# A nanobody against 5-carboxymethyl-2-hydroxymuconate Delta-isomerase

The starting design was a 125-residue nanobody (VHH) that sat against a mostly helical patch of 5-carboxymethyl-2-hydroxymuconate Delta-isomerase from *Limnobacter*. All structures and binding outcomes described here were computed, not measured.

Target sequence: MPHVTVEYSSNLSTLDVPWVLYKLNQCLVDLDIFQESDIKTRAYRADPFLIGLQDEAVEHAFFVVRVEMLSGRERAVKVQVGQALLRTLEVLRIGLPEVTTQLTVQVQEIEPEIYFKSYTTGD

Starting nanobody: QVQLQESGGGLVQPGGSLRLSCAASGLTSSTYGMGWFRQAPGKEREFVAMISLRSGNTDYADSVKGRFTISRDNGKNTVYLQMDSLKPEDTAVYYCAAASVGILRYRPRSGLVSWGQGTQVTVSS

Folding the sequences together gives this model.
């Protein structure tokens, strides 16, 4: 842990996804509360997507980050994680001209007793 | 196969400038970044700068921020390192590198990085 999932609307067509994942991982490393090799980030492009009823003159988009971490950390630490990731998205300026983009971060907890992990080697 | 060719190294006085170039061929769809590393005599190869081939976003080592600028051409096959305000401690062999941006920044020894042959930069009075 943690597992990080990005989901974004397909109209964010110029998004540099590998750079975004790199900056999100850098953010989590800099918090110094995770093992670096445990940080696993992936992205999914939502196509098709719908935001509201699409009855506006302004085009809308979303960019959602969900971080799943083991339970047992203080609330202040979980808030720190969520706020740091959101600031990272703001610095990256996720979005396009003339598109109203919602940036969200959600922190979810996983029960340690039902989380299982093993390693394999590539030799 | 990714092939990288550096040029532009040389001898320069302290406070001077040099511009390194790296021409790339054979880049793959997984190669999202190019950058520069350097290795001084008796030291480990260290990260200098990188640029995203998708967006042009850049990242720098603290020791070179404000003095070095990485850039790319419109064709995205050539990357440049403009080195200004050069110091004797910048003396090193400079290597061009290509990989994903995470590999370049955090896993440069993994064997997943493509390296150039290196070009010598010497800063001496």
């Amino acid at each position: 842990m943690p597992h990080v999932t990005v989901e974004y609307s397909s109209n964010l067509s110029t998004l540099d996804v590998p750079w975004v994942l790199y900056k999100l991982n850098q953010c989590l490393v800099d918090l110094d509360i995770f093992q670096e090799s445990d940080i696993k980030t992936r992205a999914y492009r939502a196509d098709p997507f719908l935001i509201g009823l699409q009855d506006e003159a302004v085009e809308h988009a979303f960019f959602v980050v969900r971080v799943e971490m083991l339970s047992g950390r203080e609330r202040a630490v979980k808030v720190q994680v969520g706020q740091a990731l959101l600031r990272t998205l703001e610095v990256l300026r996720i979005g396009l001209p003339e598109v109203t983009t919602q940036l969200t971060v959600q922190v979810q907890e996983i029960e340690p007793e039902i989380y299982f992990k093993s390693y394999t080697t590539g030799d | 196969q990714v092939q990288l060719q550096e040029s532009g190294g040389g001898l320069v006085q302290p406070g001077g400038s040099l511009r390194l170039s790296c021409a790339a061929s054979g880049l793959t769809s997984s190669t999202y970044g190019m950058g520069w590393f350097r290795q001084a005599p008796g030291k480990e190869r260290e990260f200098v700068a990188m640029i995203s081939l998708r967006s042009g976003n850049t990242d720098y080592a603290d020791s070179v921020k404000g003095r070095f600028t990485i850039s790319r051409d419109n064709g995205k096959n050539t990357v440049y390192l403009q080195m200004d305000s050069l110091k004797p401690e910048d003396t090193a062999v400079y290597y061009c590198a290509a990989a994903s941006v995470g590999i370049l920044r955090y896993r440069p020894r993994s064997g997943l990085v493509s390296w150039g042959q290196g070009t010598q930069v010497t800063v001496s009075s």

Residues are numbered sequentially along each chain, not by an antibody scheme. In the nanobody's CDR1 loop, Y32 rested on target P18. In CDR2, S52, R54 and S55 gathered around target D16, M50 and N57 lay against target W19, and D59 hydrogen-bonded to target Y22. In CDR3, V101, R105 and Y106 also met target Y22, while R107 formed a salt bridge with target E36.

## The loops around target P18, W19 and Y22

The first variant, Y32→N/V101→L, changed the tyrosine on target P18 and a valine that touched target W19 and Y22. Predicted binding was about the same, and the starting design was kept. L101 reached target P18 as well as both rings, while N32 only grazed the proline. Binder Y106 met target E36, but binder R107 lost its salt bridge and M50 left target W19, so gains and losses may have cancelled.

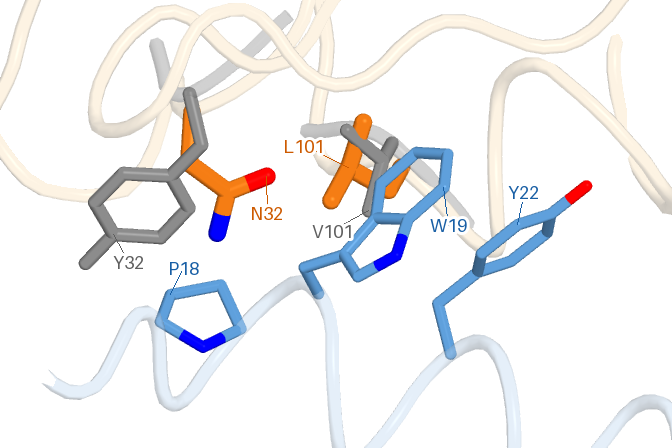
Y32→N/V101→L beside target P18, W19 and Y22, with old side chains in gray, new ones in orange and target residues in blue. The close-ups each come from a single predicted structure, whose polar contacts are dashed; the text counts only contacts that most of the models share.

Y32→L/S52→D replaced the same tyrosine and a serine that hydrogen-bonded to target D16 and touched W19. This variant was predicted to bind worse. It could not be placed reliably on the target, possibly because the new aspartate was repelled by target D16.

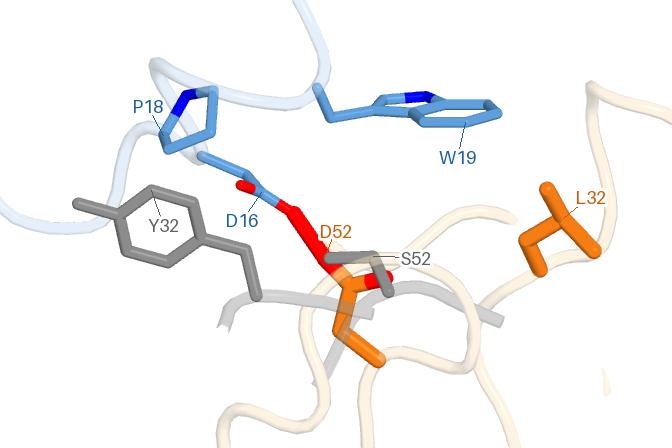
Y32→L/S52→D with target D16, P18 and W19.

V101→F/R105→Y put aromatic rings at two CDR3 positions that touched target Y22, the first also touching W19. Predicted binding improved, making this the best design so far. Y105 lay against target E36 and hydrogen-bonded to it, whereas F101 had no consistent partner. Binder I103 settled onto target P18 and Y22, binder D59 gained a salt bridge with target K23, and binder Y106 lost its hold on target Y22 and Q26. The benefit may have come from a rearranged loop and could not be assigned to either mutation.

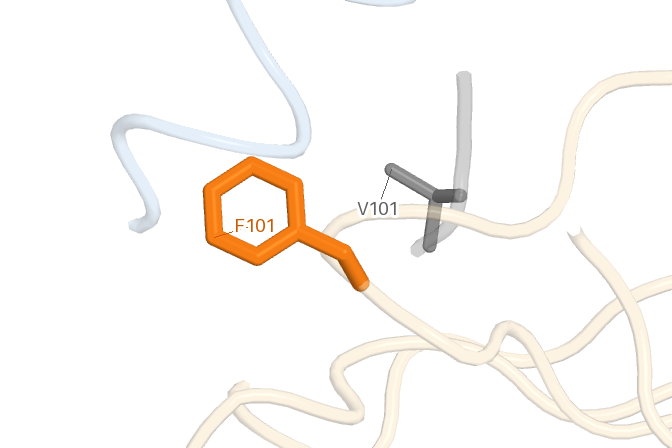
V101→F, with the previous binder superimposed on the new pose.

## CDR2 and the polar edges of the site

On this new background, S52→P/S55→A removed two hydroxyls that hydrogen-bonded to target D16. The variant was predicted to bind far worse, and its position on the target was uncertain. Neither new side chain can donate a hydrogen bond to the carboxylate, and proline may also have distorted the loop.

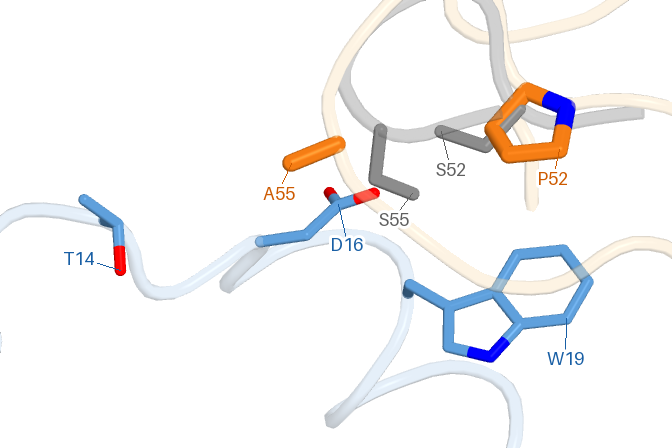
S52→P/S55→A superimposed on the earlier pose, with target T14, D16 and W19.

N57→L exchanged the amide lying against target W19 for a hydrophobic group of similar size. Modelled binding was worse. No dependable pose emerged to explain this, but the shape or polarity of asparagine apparently suited the position better than added hydrophobicity.

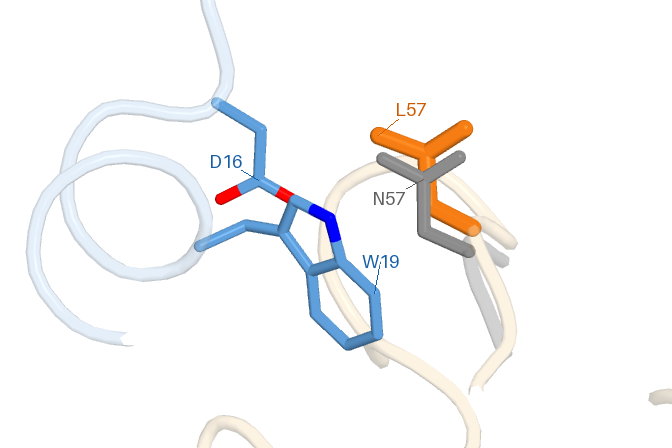
N57→L near target D16 and W19.

S55→E/Y106→T altered one serine bonded to target D16 and a tyrosine that now only brushed target Y22 and E36. The prediction was for much worse binding, with no reliable placement. A second carboxylate beside target D16 was a plausible cause, although loss of the tyrosine could have contributed.

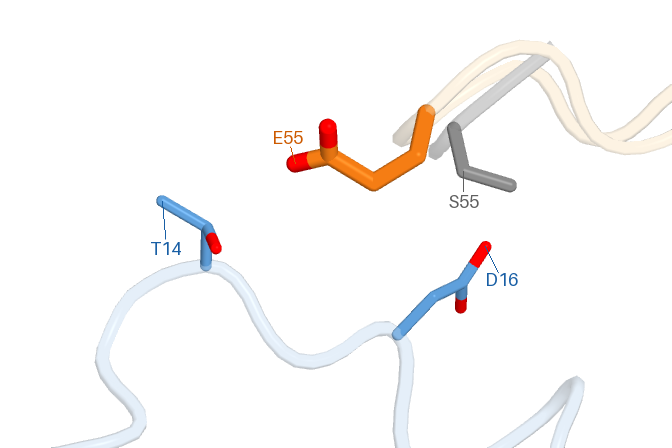
S55→E near target T14 and D16.

Y32→K/R107→I changed the binder's contact with target P18 and its salt bridge with target E36. The pair was predicted to bind far worse and gave no well-defined complex. Isoleucine cannot pair with a carboxylate, which may explain the decline, but the effect of the lysine was not isolated.

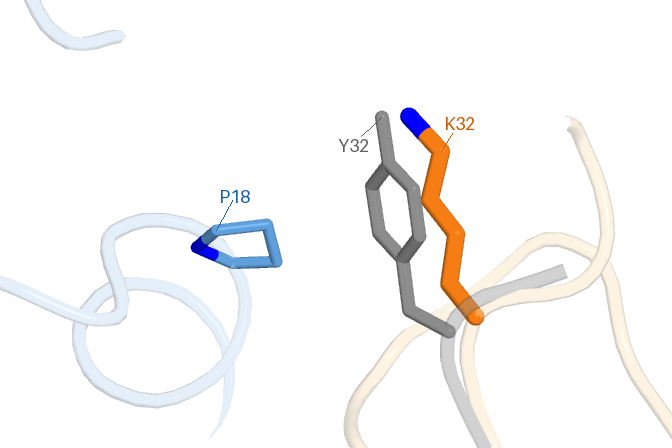
Y32→K superimposed on the earlier pose, with target P18.

S55→Y moved the hydroxyl that bonded to target D16 onto a large ring. Predicted binding fell sharply, and the pose was unresolved. A hydroxyl alone therefore seemed insufficient: it probably had to sit on a short side chain to meet the aspartate.

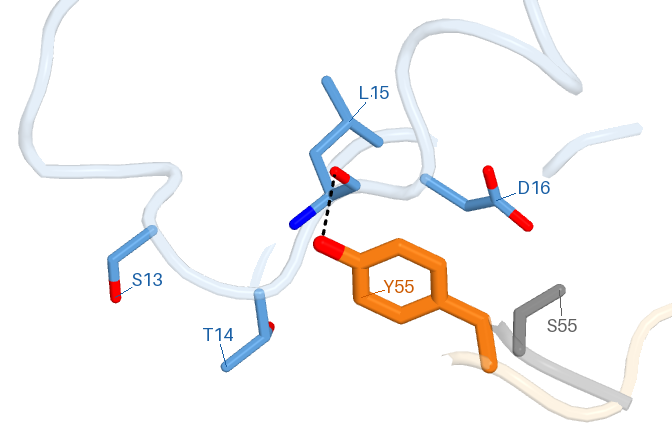
S55→Y alongside target S13, T14, L15 and D16.

D59→Y replaced an aspartate that touched target W19, hydrogen-bonded to Y22 and Q26, and paired with K23. This variant was expected to bind far worse. It had no trustworthy pose, but a bulky neutral ring would forfeit the salt bridge and probably disturb the neighboring hydrogen bonds.

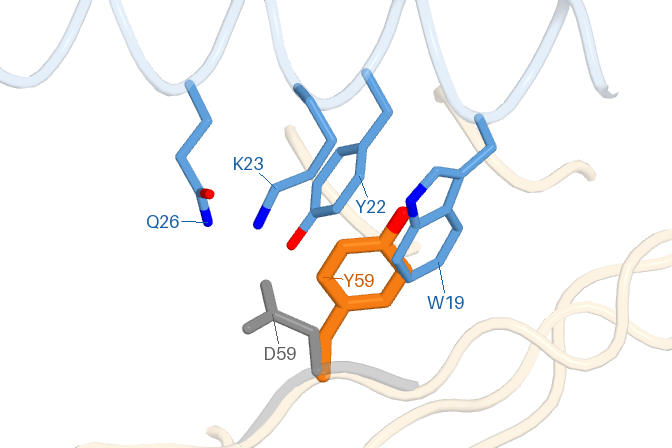
D59→Y superimposed on the earlier pose, with target W19, Y22, K23 and Q26.

## Along the target from L15 to Q26

Y32→E/R54→Q changed two residues that both rested on target P18. The variant was predicted to bind better, and both mutations were carried forward. E32 kept the proline contact, while Q54 hydrogen-bonded to the backbone of target L15 and lay against D16. Binder F101 now covered target P18, W19 and Y22, although binder S52 and D59 left target W19 and binder I103 left target P18. The backbone bond and the seated phenylalanine may have outweighed those losses.

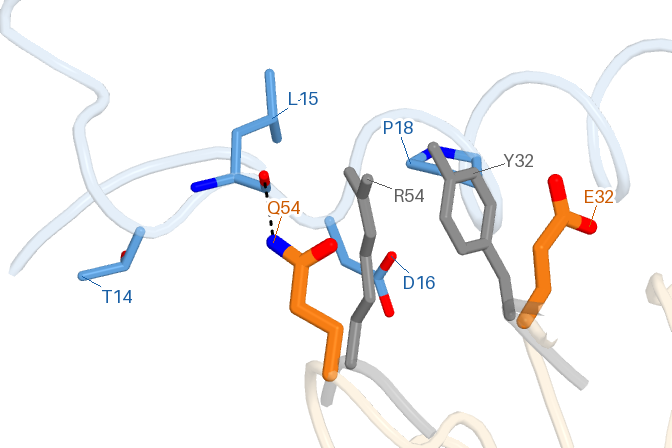
Y32→E/R54→Q with target T14, L15, D16 and P18.

D59→E/Y105→R lengthened the acid bonded to target Y22 and K23, and restored arginine at a position that by then touched target Y22. Better binding was predicted, and this became the best design so far. E59 kept both bonds, added a hydrogen bond to target Q26 and pressed against Y22. R105 stayed on target Y22, and binder Y106 recovered its contacts with target Y22 and Q26. The longer reach of glutamate, the resettled CDR3 or both could account for the gain.

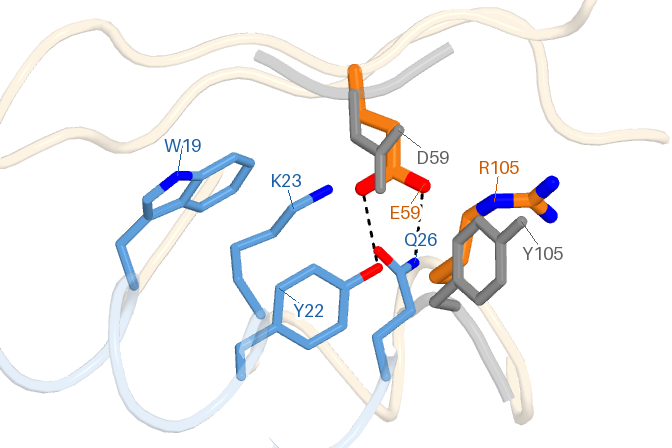
D59→E/Y105→R with target W19, Y22, K23 and Q26.

N57→G/F101→I removed the side chain on target W19 and shrank the one spanning target P18, W19 and Y22. Computed binding was far worse. G57 scarcely reached the tryptophan, I101 missed the proline, and binder R107 lost its salt bridge with target E36. Binder S52 regained target W19 and the backbone of binder S55 bonded to target D16, but these additions apparently did not make up for the losses.

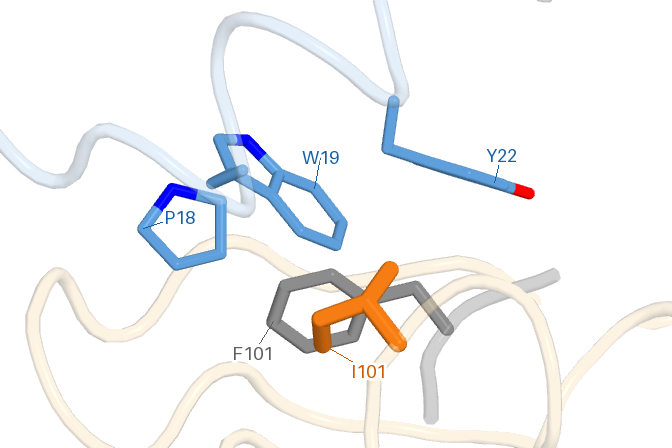
F101→I beside target P18, W19 and Y22.

## CDR3 and the CDR2 turn at target D16

L112→K put a charge on a CDR3 residue that had no persistent contact with the target. The variant was predicted to bind better and became the best design so far. K112 had no persistent partner either, so the contacts did not explain the improvement.

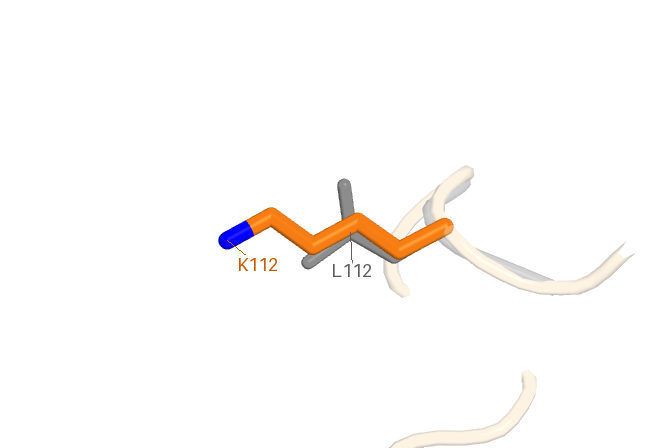
L112→K, with no target residue near enough to be drawn.

M50→V/Q54→H changed the methionine on target W19 and Y22 and the glutamine bonded to the backbone of target L15. Predicted binding worsened. V50 no longer held either ring, and H54 touched target D16 without making the backbone bond. Either loss could have been responsible.

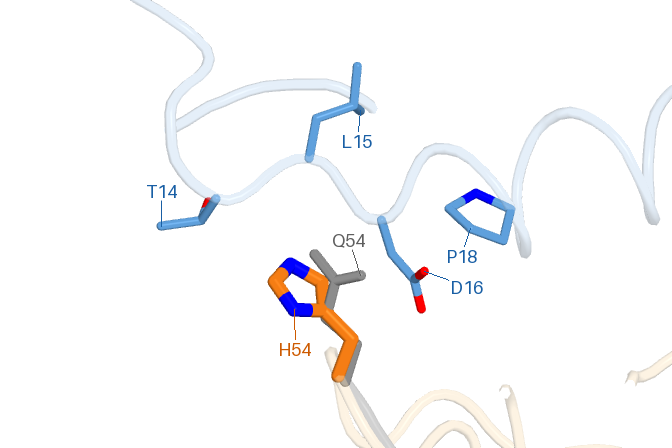
Q54→H with target T14, L15, D16 and P18.

S52→D/N57→H replaced a serine bonded to target D16 and the asparagine on target W19. The result was far worse predicted binding and an uncertain pose. As in the earlier variant with this aspartate, charge repulsion was plausible, and histidine may have fitted poorly beside the tryptophan.

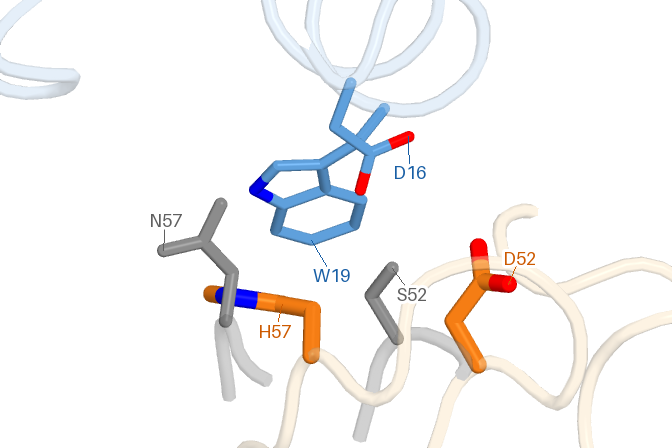
S52→D/N57→H near target D16 and W19.

S55→R/R107→T changed the other serine on target D16 and the arginine paired with target E36. This variant was predicted to bind much worse. R55 left the aspartate to lie on target T14 and bond to the backbone of S13 and T14. T107 found no lasting partner, and binder E59 no longer pressed against target Y22. The new backbone bonds were probably a poor exchange for the interactions with two target acids.

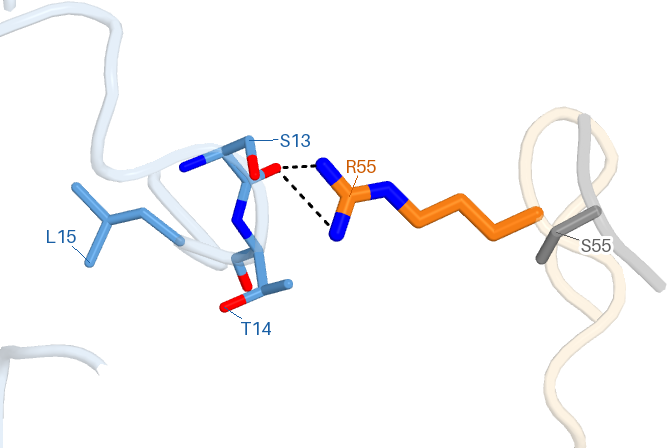
S55→R with target S13, T14 and L15, the previous binder superimposed on the new pose.

S55→E/G102→L altered that same serine and a glycine that only grazed target Y22. Modelled binding was far worse. E55 touched target T14 and D16 without the serine's hydrogen bond, although binder N57 gained one to target D16. L102 still hardly met target Y22, so there was probably little to offset two acids lying side by side.

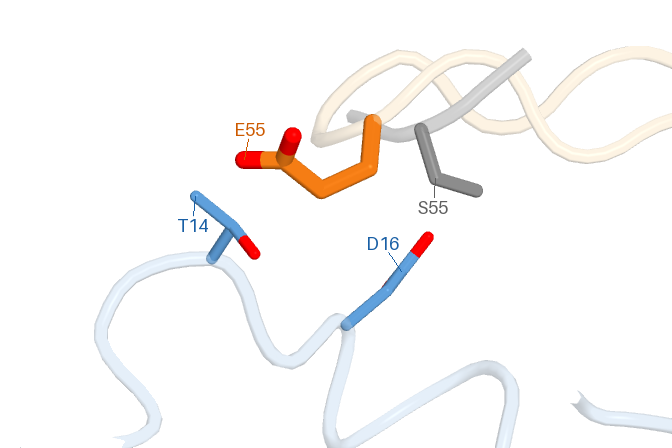
S55→E with target T14 and D16.

## The whole interface

The best design overall was the one produced by L112→K. It differed from the start by Y32→E/R54→Q/D59→E/V101→F/L112→K and was predicted to bind far better, with a confidently modelled interface.

Final nanobody: QVQLQESGGGLVQPGGSLRLSCAASGLTSSTEGMGWFRQAPGKEREFVAMISLQSGNTEYADSVKGRFTISRDNGKNTVYLQMDSLKPEDTAVYYCAAASFGILRYRPRSGKVSWGQGTQVTVSS

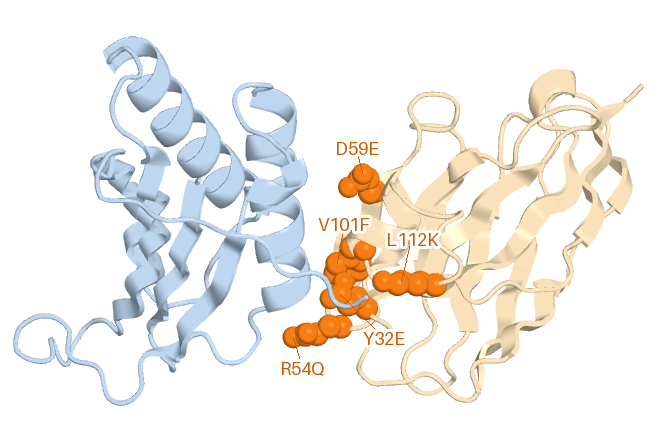
The final complex, with the target in pale blue, the binder in pale orange and side chains that differ from the start as orange spheres.

At the center of the site, the predictions favored covering target P18, W19 and Y22 with sizable hydrophobic side chains, supplied by binder F101 and M50. These were flanked by binder N57 on the tryptophan, Y106 on the tyrosine and E32 on the proline, so position 32 did not need to be aromatic.

At the edges, they favored matched polar groups. Target D16 was best served by the short hydroxyl side chains of binder S52 and S55, and the backbone of target L15 by the amide of binder Q54. An acid at binder position 59, glutamate in the best design, linked target Y22, K23 and Q26, while binder R107 supplied a positive charge for target E36. Lysine was preferred to leucine at binder position 112 for no visible reason.

The predictions argued against acids or bulk at binder positions 52 and 55, leucine at 57 and tyrosine at 59. Variants that shortened binder M50 or F101, or replaced R107, also fared worse, though each carried a second mutation that may have shared the responsibility.